An aspartate on a helix of probable indole-3-acetic acid-amido synthetase GH3.1, a flowering-plant protein, sat at the heart of a largely helical, highly charged site. A series of nanobody variants was ranked against this target. Every structure and every effect on binding described here was predicted by computer, not measured.

Target sequence: MAVETPIPTTSSTSLGPATNEKDAEKLRFIDEMTANADTVQEKVLAEILSRNAETEYVQRYKLGSATDRATFKAKIPMVTYKDLQPEIQRIANGDCSPILSALPISEFLTSSGTSAGERKLMPTIKEELDRRQLLYSLLTPVMNLYVPGLDKGKALYFYFVKSETKTPGGLLARPVLTSYYKSEHFKSRPYDPYNVITSPTPAILCADSFQSMYVQMLCGLLHRLEVLRVGAIEDHEKSSHFMNYTTILTKLRELS

Starting nanobody: EVQLLESGGGEVQPGGSLRLSCAASGFTFSRKSMSWYRQAPGKQREWVSTITTRGYTSYAESVKGRFTISRDNAKNTLYLQMSSLRAEDTAVYYCATRRDGDFISPDSDSNYYWGQGTLVTVKP

Predicted complex (target, then binder):
């Protein structure tokens, strides 16, 4: 993701005080969801089943209008990606009927790995970006508990987009982070003093990895006295063109 | 029905102390994070402090070191111990808790239950 993760503690007493209301609200969210996890799971399941009750998939298992955990477990089998691949292929080929989701499929998210040349196409809806943005927003409040002073500087993170393809039905297929970086959620994100990155959005979106890395490095060097964190965010295969983090830190220190 | 009833407000001299209480009913108190907010005349309501279900506390910078939030789950009561009071602490103080099941807009007023408030006045 956006930040190298510190070693988490196993003690709940290690949490420090929040620095602002937005952080306190995000930490409250985490605390309440985890303290009430069983009830939250029941509510989320009921919401998913209610929304998707009329899909081909749910209708196949004859749930009726049931939304409870026991009926779900009794009637819907555990499946793997391979079990759903015929339905996914129909969607990828342009079938707009409600096969797996009552809401229209807006794109496919691909895995970042390449074992045996096979990639998975995960159908997603437009509304899923709101959930991704919420999830990503929870990291900074947690980091602020363990690392003071993140609002006193900037982060040099190397972000990259990968190639996109289109399915025969005209839907984009792209890695989850490429989808996010090209979204309005990312482009129009509000200023966050606890997560100021040095890399400009046009450099992140640049398809040429050498030009992208070069500009991002130059922007990091321009702000070198303000940089508190250095890292790279990857959702694709290794690239021999990336400098390792030790090399980046050494270069920054030589220039200061 | 969720009810939050604040008490303990009053007049105090600068440097003085007050203890606010909030009696809660209509929900499982021990499963909810609880907060204090305040609103000075003509200003927007501002966050003061939060205590989580596990007892972790957080404070606005303006009150840190002077105010202490606590809770008594056996009595369904939230407290705010205020010390070293200043003129800028004059406000109506509100007890608040988040409505269930809202994943989208955690900082909207519509996402909270509010008490009626208790007035704290710090005389100049």
């Amino acid at each position: 993701m956006a930040v190298e993760t510190p070693i988490p503690t196993t003690s709940s007493t290690s949490l420090g005080p929040a620095t602002n209301e937005k952080d306190a609200e995000k930490l409250r969210f985490i605390d309440e969801m985890t303290a009430n996890a069983d009830t939250v799971q029941e509510k989320v399941l009921a919401e998913i089943l209610s929304r998707n009750a009329e899909t081909e998939y749910v209708q196949r298992y004859k749930l009726g209008s049931a939304t409870d955990r026991a009926t779900f477990k009794a009637k819907i089998p555990m499946v793997t990606y391979k079990d759903l691949q015929p339905e996914i292929q129909r969607i990828a080929n342009g079938d707009c009927s409600p096969i797996l989701s009552a809401l229209p499929i807006s794109e496919f998210l691909t895995s970042s790995g390449t074992s045996a040349g096979e990639r998975k196409l995960m159908p997603t809806i437009k509304e899923e970006l709101d959930r991704r943005q919420l999830l990503y927003s929870l990291l900074t409040p947690v980091m602020n508990l363990y690392v003071p002073g993140l609002d006193k500087g900037k982060a040099l993170y190397f972000y990259f987009v990968k190639s996109e393809t289109k399915t025969p039905g005209g839907l984009l297929a792209r890695p989850v982070l490429t989808s996010y970086y090209k979204s309005e959620h990312f482009k129009s994100r509000p200023y966050d003093p606890y997560n100021v990155i040095t890399s400009p959005t046009p450099a992140i979106l640049c398809a040429d990895s050498f030009q992208s890395m070069y500009v991002q490095m130059l922007c990091g060097l321009l702000h070198r006295l303000e940089v508190l964190r250095v890292g790279a965010i990857e959702d694709h295969e290794k690239s021999s063109h990336f400098m390792n983090y030790t090399t980046i830190l050494t270069k920054l220190r030589e220039l200061s | 029905e969720v009810q939050l009833l604040e008490s303990g407000g009053g007049e105090v001299q600068p440097g003085g102390s007050l203890r606010l209480s909030c009696a809660a009913s209509g929900f499982t108190f021990s499963r909810k994070s609880m907060s204090w907010y305040r609103q000075a005349p003509g200003k927007q309501r501002e966050w003061v402090s939060t205590i989580t279900t596990r007892g972790y506390t957080s404070y606005a910078e303006s009150v840190k070191g002077r105010f202490t939030i606590s809770r008594d789950n056996a009595k369904n009561t939230l407290y705010l111990q205020m010390s070293s009071l200043r003129a800028e602490d004059t406000a109506v103080y509100y007890c608040a808790t988040r409505r269930d099941g809202d994943f989208i807009s955690p900082d909207s007023d519509s996402n909270y239950y509010w008490g009626q408030g208790t007035l704290v006045t710090v005389k100049p």

Numbering runs sequentially along each chain, not by an antibody scheme. The aspartate, target Asp31, met the binder's CDR1 and CDR2 loops, while CDR3 reached target Met33 and Val40, and the framework lay against target Glu21 and Ala24.

Round 1 made the substitution T50V in CDR2, where the threonine only grazed target Arg28. The variant greatly underperformed the starting design in silico and could not be placed on the target with confidence. Valine is about the size of threonine, so the missing hydroxyl may have mattered, although the contacts did not show how.

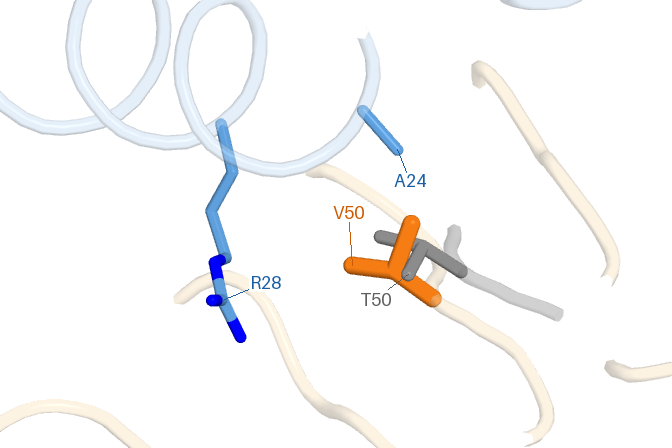
T50V near target Ala24 and Arg28, with the old side chain in gray, the new one in orange and target residues in blue. In every panel, a dashed line is a polar contact in that particular model; a bond that most other predictions lack is treated as absent in the text.

Round 2 replaced the same lightly engaged threonine with arginine, T50R. This was predicted to impair binding severely, and no reliable pose emerged. A long cation may have been unwelcome beside target Arg28, and both results at this position suggested a need for a small, polar side chain.

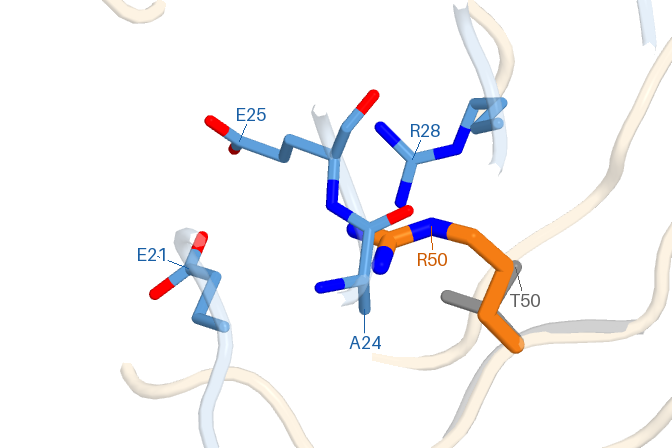
T50R laid onto the earlier pose, with target Glu21, Ala24, Glu25 and Arg28.

Round 3 combined R31K in CDR1 with F103D in CDR3. Binder Arg31 had hydrogen-bonded to target Asn36, and Phe103 had rested against target Met33 and Val40. The calculation disfavored the pair and left its placement uncertain. A carboxylate would suit that nonpolar patch poorly, but neither substitution was tested alone.

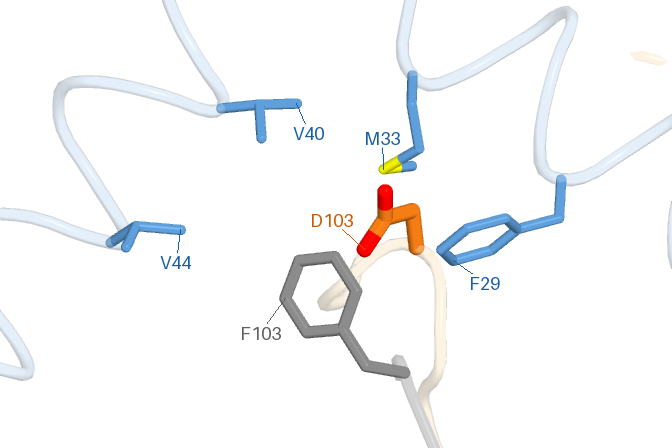
F103D laid onto the earlier pose, with target Phe29, Met33, Val40 and Val44.

Round 4 paired R31N, again at the contact with target Asn36, with R54N in CDR2. Binder Arg54 had formed a salt bridge with target Asp31 and hydrogen bonds to its backbone and to target Thr34. Together the substitutions were computed to be highly unfavorable, with no dependable pose. Asparagine lacks arginine's reach and charge, which could have mattered at either position.

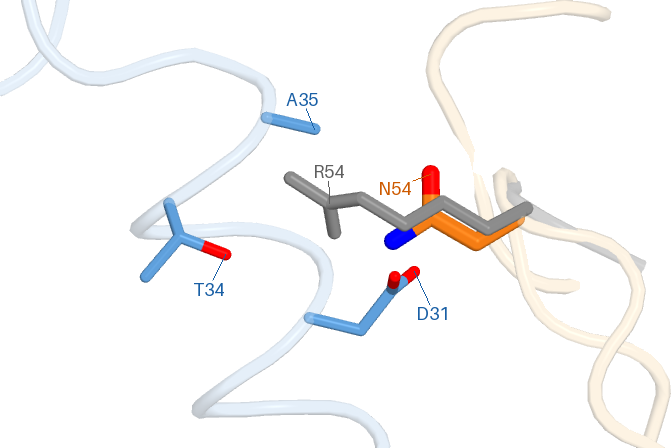
R54N laid onto the earlier pose, with target Asp31, Thr34 and Ala35.

In round 5, R54S changed only the arginine that held target Asp31 and Thr34. It was predicted to be deleterious. The new contacts could not be assigned, but a short, neutral serine presumably could not replace the salt bridge.

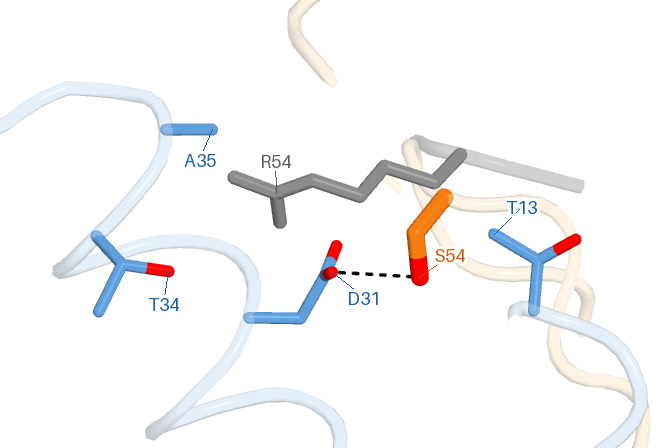
R54S with target Thr13, Asp31, Thr34 and Ala35.

Round 6 tried S33F in CDR1. The serine had nestled against target Arg28 and Glu32, hydrogen-bonding to target Asp31 and, through its backbone, to Glu32. The calculation strongly disfavored the substitution and settled on no clear pose. A phenyl ring was probably too bulky so close to the helix.

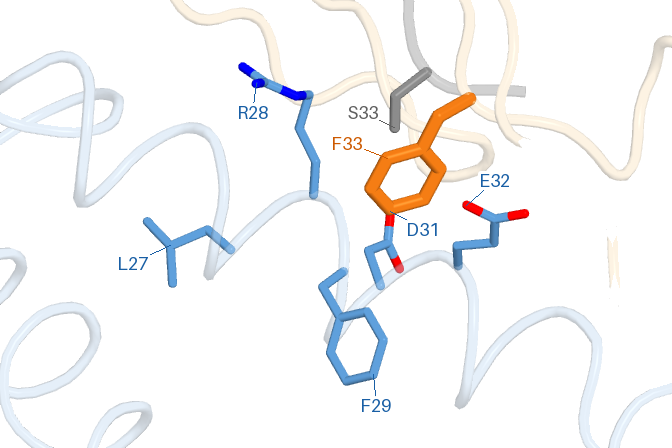
S33F with target Leu27, Arg28, Asp31 and Glu32.

Round 7 introduced D107N in CDR3, where the aspartate had no consistent contact with the target. The variant outperformed the starting design in silico and became the best design so far. The asparagine found no steady partner either, while the pose shifted and binder Ser33 lost its hydrogen bond to target Asp31. Shedding a negative charge near an acid-rich surface might have helped, but the contacts did not explain the gain.

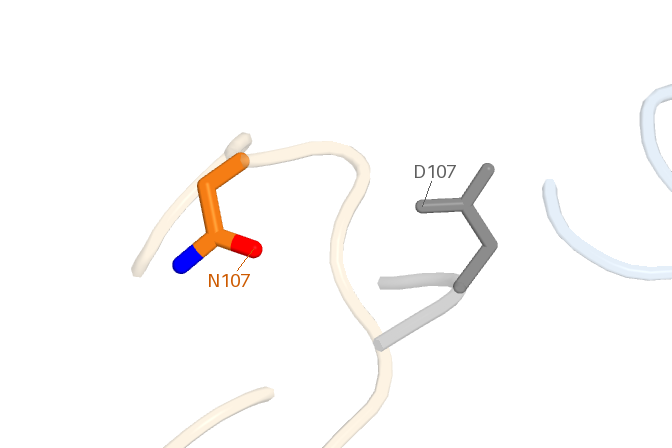
D107N with the old binder laid onto the new pose and no target residue close enough to draw.

Round 8, now with Asn107 in place, tested R54G at the arginine bonded to target Asp31 and Thr34. Binding was predicted to be greatly impaired, and the complex could not be modelled confidently. Glycine offers nothing to pair with the aspartate and may also have loosened the loop.

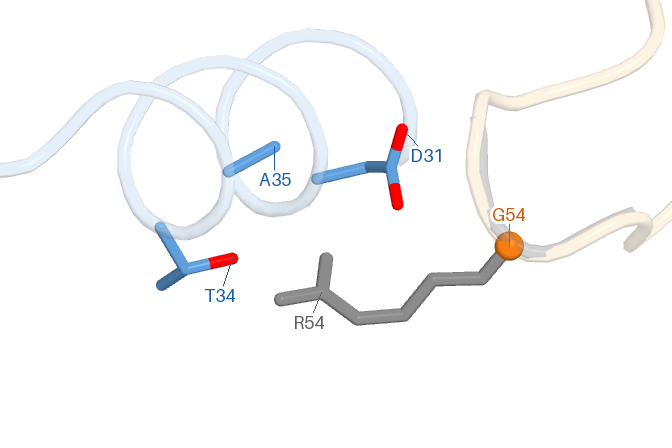
R54G laid onto the earlier pose, with target Asp31, Thr34 and Ala35.

Round 9 made S33E, replacing a serine that still lay against target Arg28 and Glu32 and kept its backbone bond to the latter. This was computed to be very unfavorable, leaving no trustworthy pose. Like phenylalanine, glutamate was probably too large, and its charge may have been repelled by target Asp31 and Glu32.

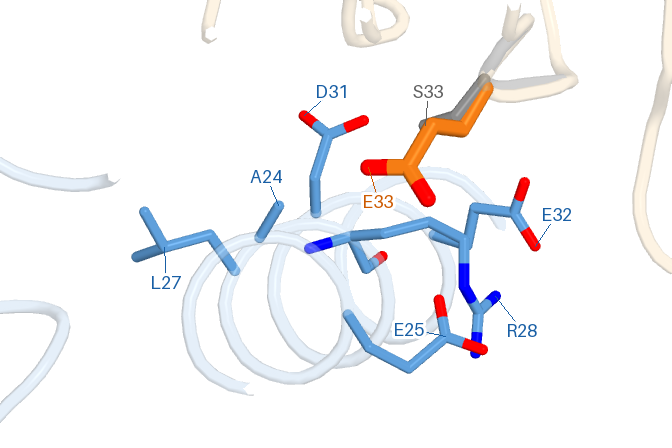
S33E laid onto the earlier pose, with target Glu25, Arg28, Asp31 and Glu32.

Round 10 brought R98Q to CDR3. The arginine had formed a salt bridge with target Glu25 while lying against the like-charged target Arg28. The variant underperformed in silico by a wide margin. Its placement was uncertain, but the result suggested that the salt bridge was worth more than any relief from repulsion.

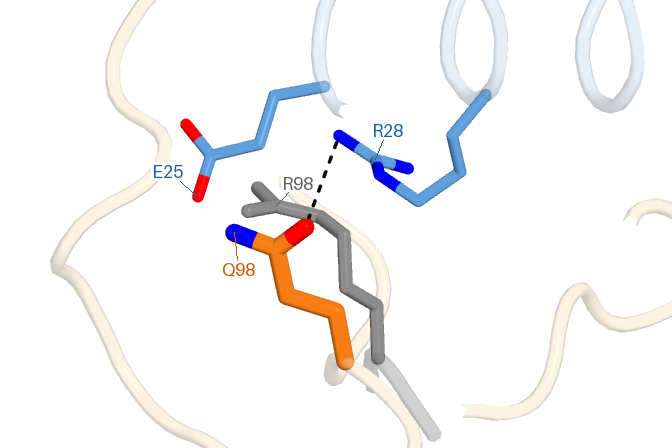
R98Q with target Glu25 and Arg28.

In round 11, T52Y replaced a CDR2 threonine that leaned on target Asp31. The substitution was predicted to improve binding and joined D107N in the best design so far. The tyrosine spread across target Leu27, Arg28 and Asp31 and hydrogen-bonded to the backbone of target Ala24, while binder Ser33 regained its bond to Asp31. The ring likely covered helix surface that threonine could not reach, with its hydroxyl anchoring the far end.

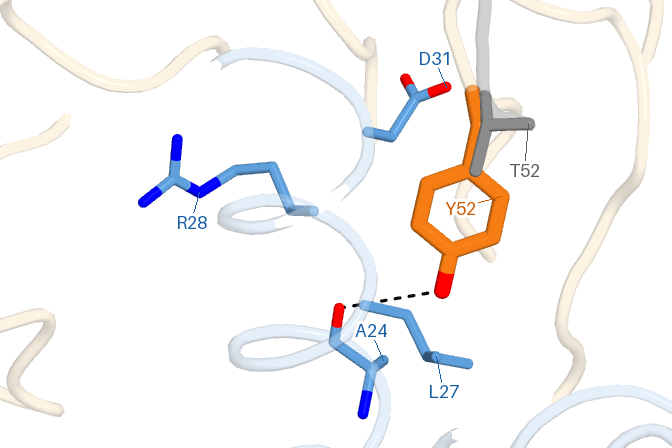
T52Y with target Ala24, Leu27, Arg28 and Asp31.

Round 12 tested S58L at a CDR2 serine that brushed target Pro17, Ala18, Ala24 and Leu27. It was predicted to be neutral and was not kept. Leucine settled against target Ala24, and binder Tyr56 gained contact with target Leu145. The added nonpolar contact may have been too peripheral to matter.

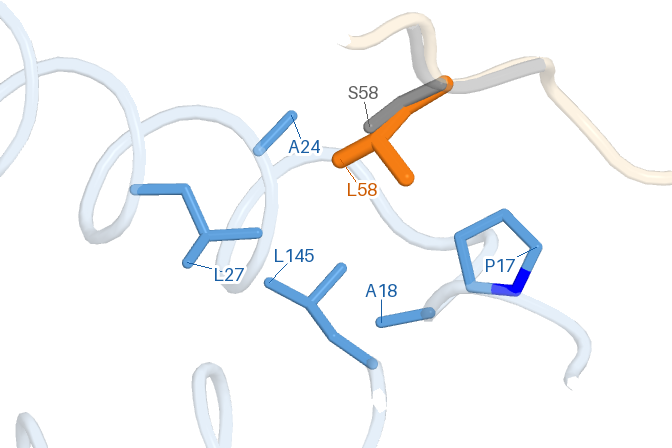
S58L with target Pro17, Ala18, Ala24, Leu27 and Leu145.

Round 13 coupled F103Y with the reversion N107D. Binder Phe103 had by then been packing against target Met33, Lys43 and Val44, and Asn107 had just skimmed target Glu25. The calculation neither favored nor disfavored the pair, so the best design so far stood. The tyrosine retained Lys43 and Val44 but not Met33, and the aspartate had no lasting contact. This round alone could not distinguish two negligible effects from opposing ones.

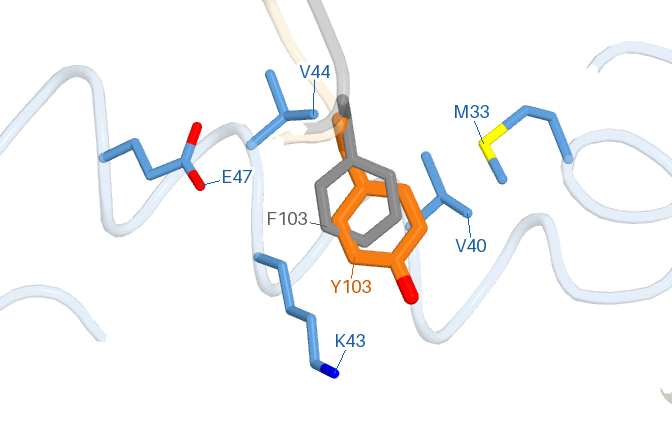
F103Y, from the double substitution, with target Met33, Val40, Lys43, Val44 and Glu47.

Round 14 isolated F103Y, at the ring facing target Met33, Lys43 and Val44. It performed about the same as the best design so far in silico and was set aside. Tyrosine kept those contacts and added target Val40 and Glu47, including a backbone hydrogen bond to Glu47. Either aromatic ring seemed to fit, which implied that the reversion at binder position 107 had cost little in this setting.

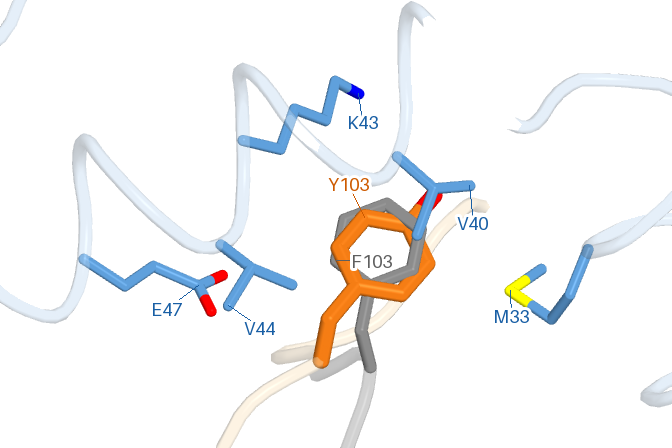
F103Y alone, with target Met33, Val40, Lys43, Val44 and Glu47.

Round 15 reversed a charge with R98E, where the arginine had lain against target Glu25 and Arg28 and paired with the glutamate. The substitution was predicted to be highly deleterious. Binder Glu98 formed a salt bridge with Arg28 but sat close to the like-charged Glu25. Elsewhere, CDR3 gained contacts with target Lys43 and Glu47, binder Asp100 approached target Glu32, and binder Arg31 lost a hydrogen bond to the backbone of target Ala35. Taken with R98Q, this suggested that pairing with Glu25 was the important role of the position.

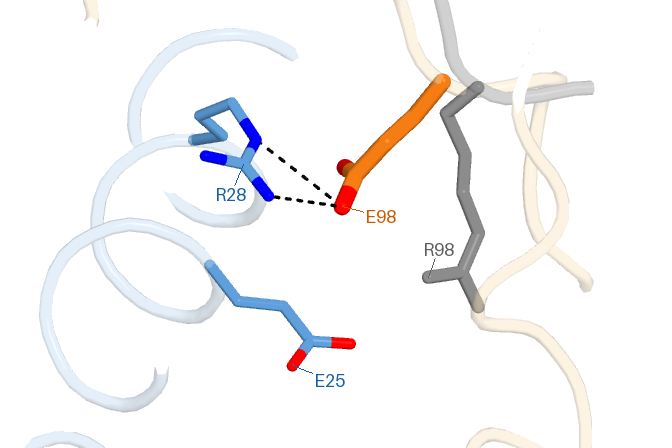
R98E with target Glu25 and Arg28.

Round 16 combined D102P and I104L in CDR3. The aspartate had lacked a stable target contact, and the isoleucine had rested on target Arg131. The calculation favored the pair, and both were kept. Binder Pro102 only grazed target Glu47, whereas Leu104 fitted against target Glu47, Ile48 and Arg51 and made backbone hydrogen bonds to Glu47 and Arg131. Binder Phe103 gained a backbone bond to target Glu47 and binder Ser105 a hydrogen bond to target Glu127, although binder Asp100 drew near the like-charged target Glu32. Proline may have shaped the loop while leucine improved its fit, but their contributions were not separated.

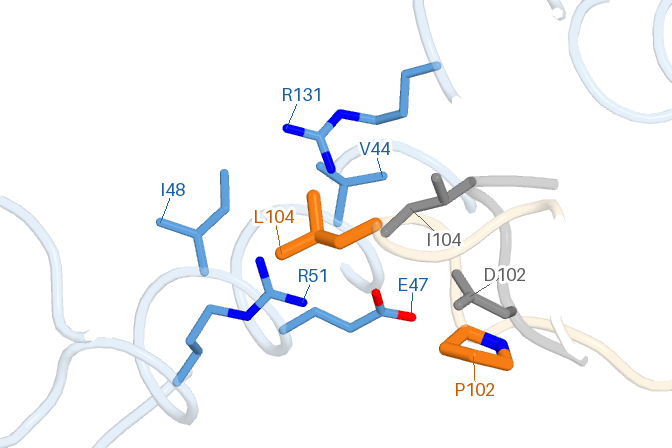
D102P and I104L with target Val44, Glu47, Ile48, Arg51 and Arg131.

The best design overall carried T52Y, D102P, I104L and D107N. It far outperformed the starting nanobody in silico, and its interface was predicted with moderate confidence.

Final nanobody: EVQLLESGGGEVQPGGSLRLSCAASGFTFSRKSMSWYRQAPGKQREWVSTIYTRGYTSYAESVKGRFTISRDNAKNTLYLQMSSLRAEDTAVYYCATRRDGPFLSPNSDSNYYWGQGTLVTVKP

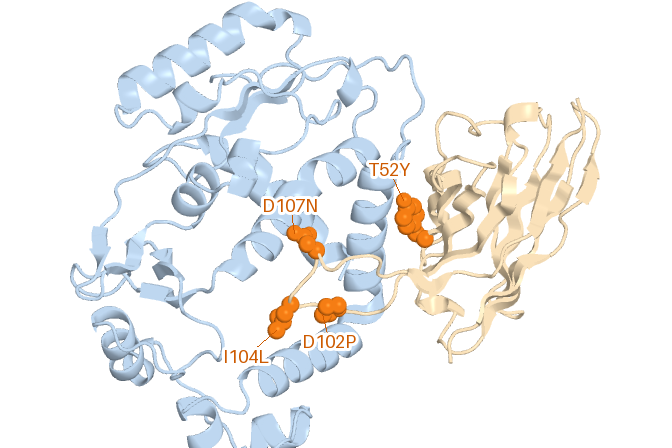
The whole final complex, with the target in pale blue, the binder in pale orange and side chains that differ from the start as orange spheres.

Against this target, the predictions favored a binder that met the acidic helix with arginines, Arg54 for target Asp31 and Arg98 for target Glu25. They favored tyrosine at binder position 52 to cover the helix between those acids, and small polar side chains at positions 33 and 50. In the final model, binder Lys32 also paired with target Glu32, binder Arg31 contacted target Asn36, and framework Tyr37 and Trp47 met target Glu21, although none of these was varied alone.

In CDR3, the predictions accepted either phenylalanine or tyrosine at position 103, over the patch around target Val44, and favored Pro102 together with Leu104 near target Glu47. Binder Asn107 ended up hydrogen-bonded to target Asp130, but its computed benefit appeared to depend on context. The changes to avoid were removing either helix-facing arginine at 54 or 98, putting a bulky or acidic side chain at 33, and exchanging Thr50 for a nonpolar or long cationic residue.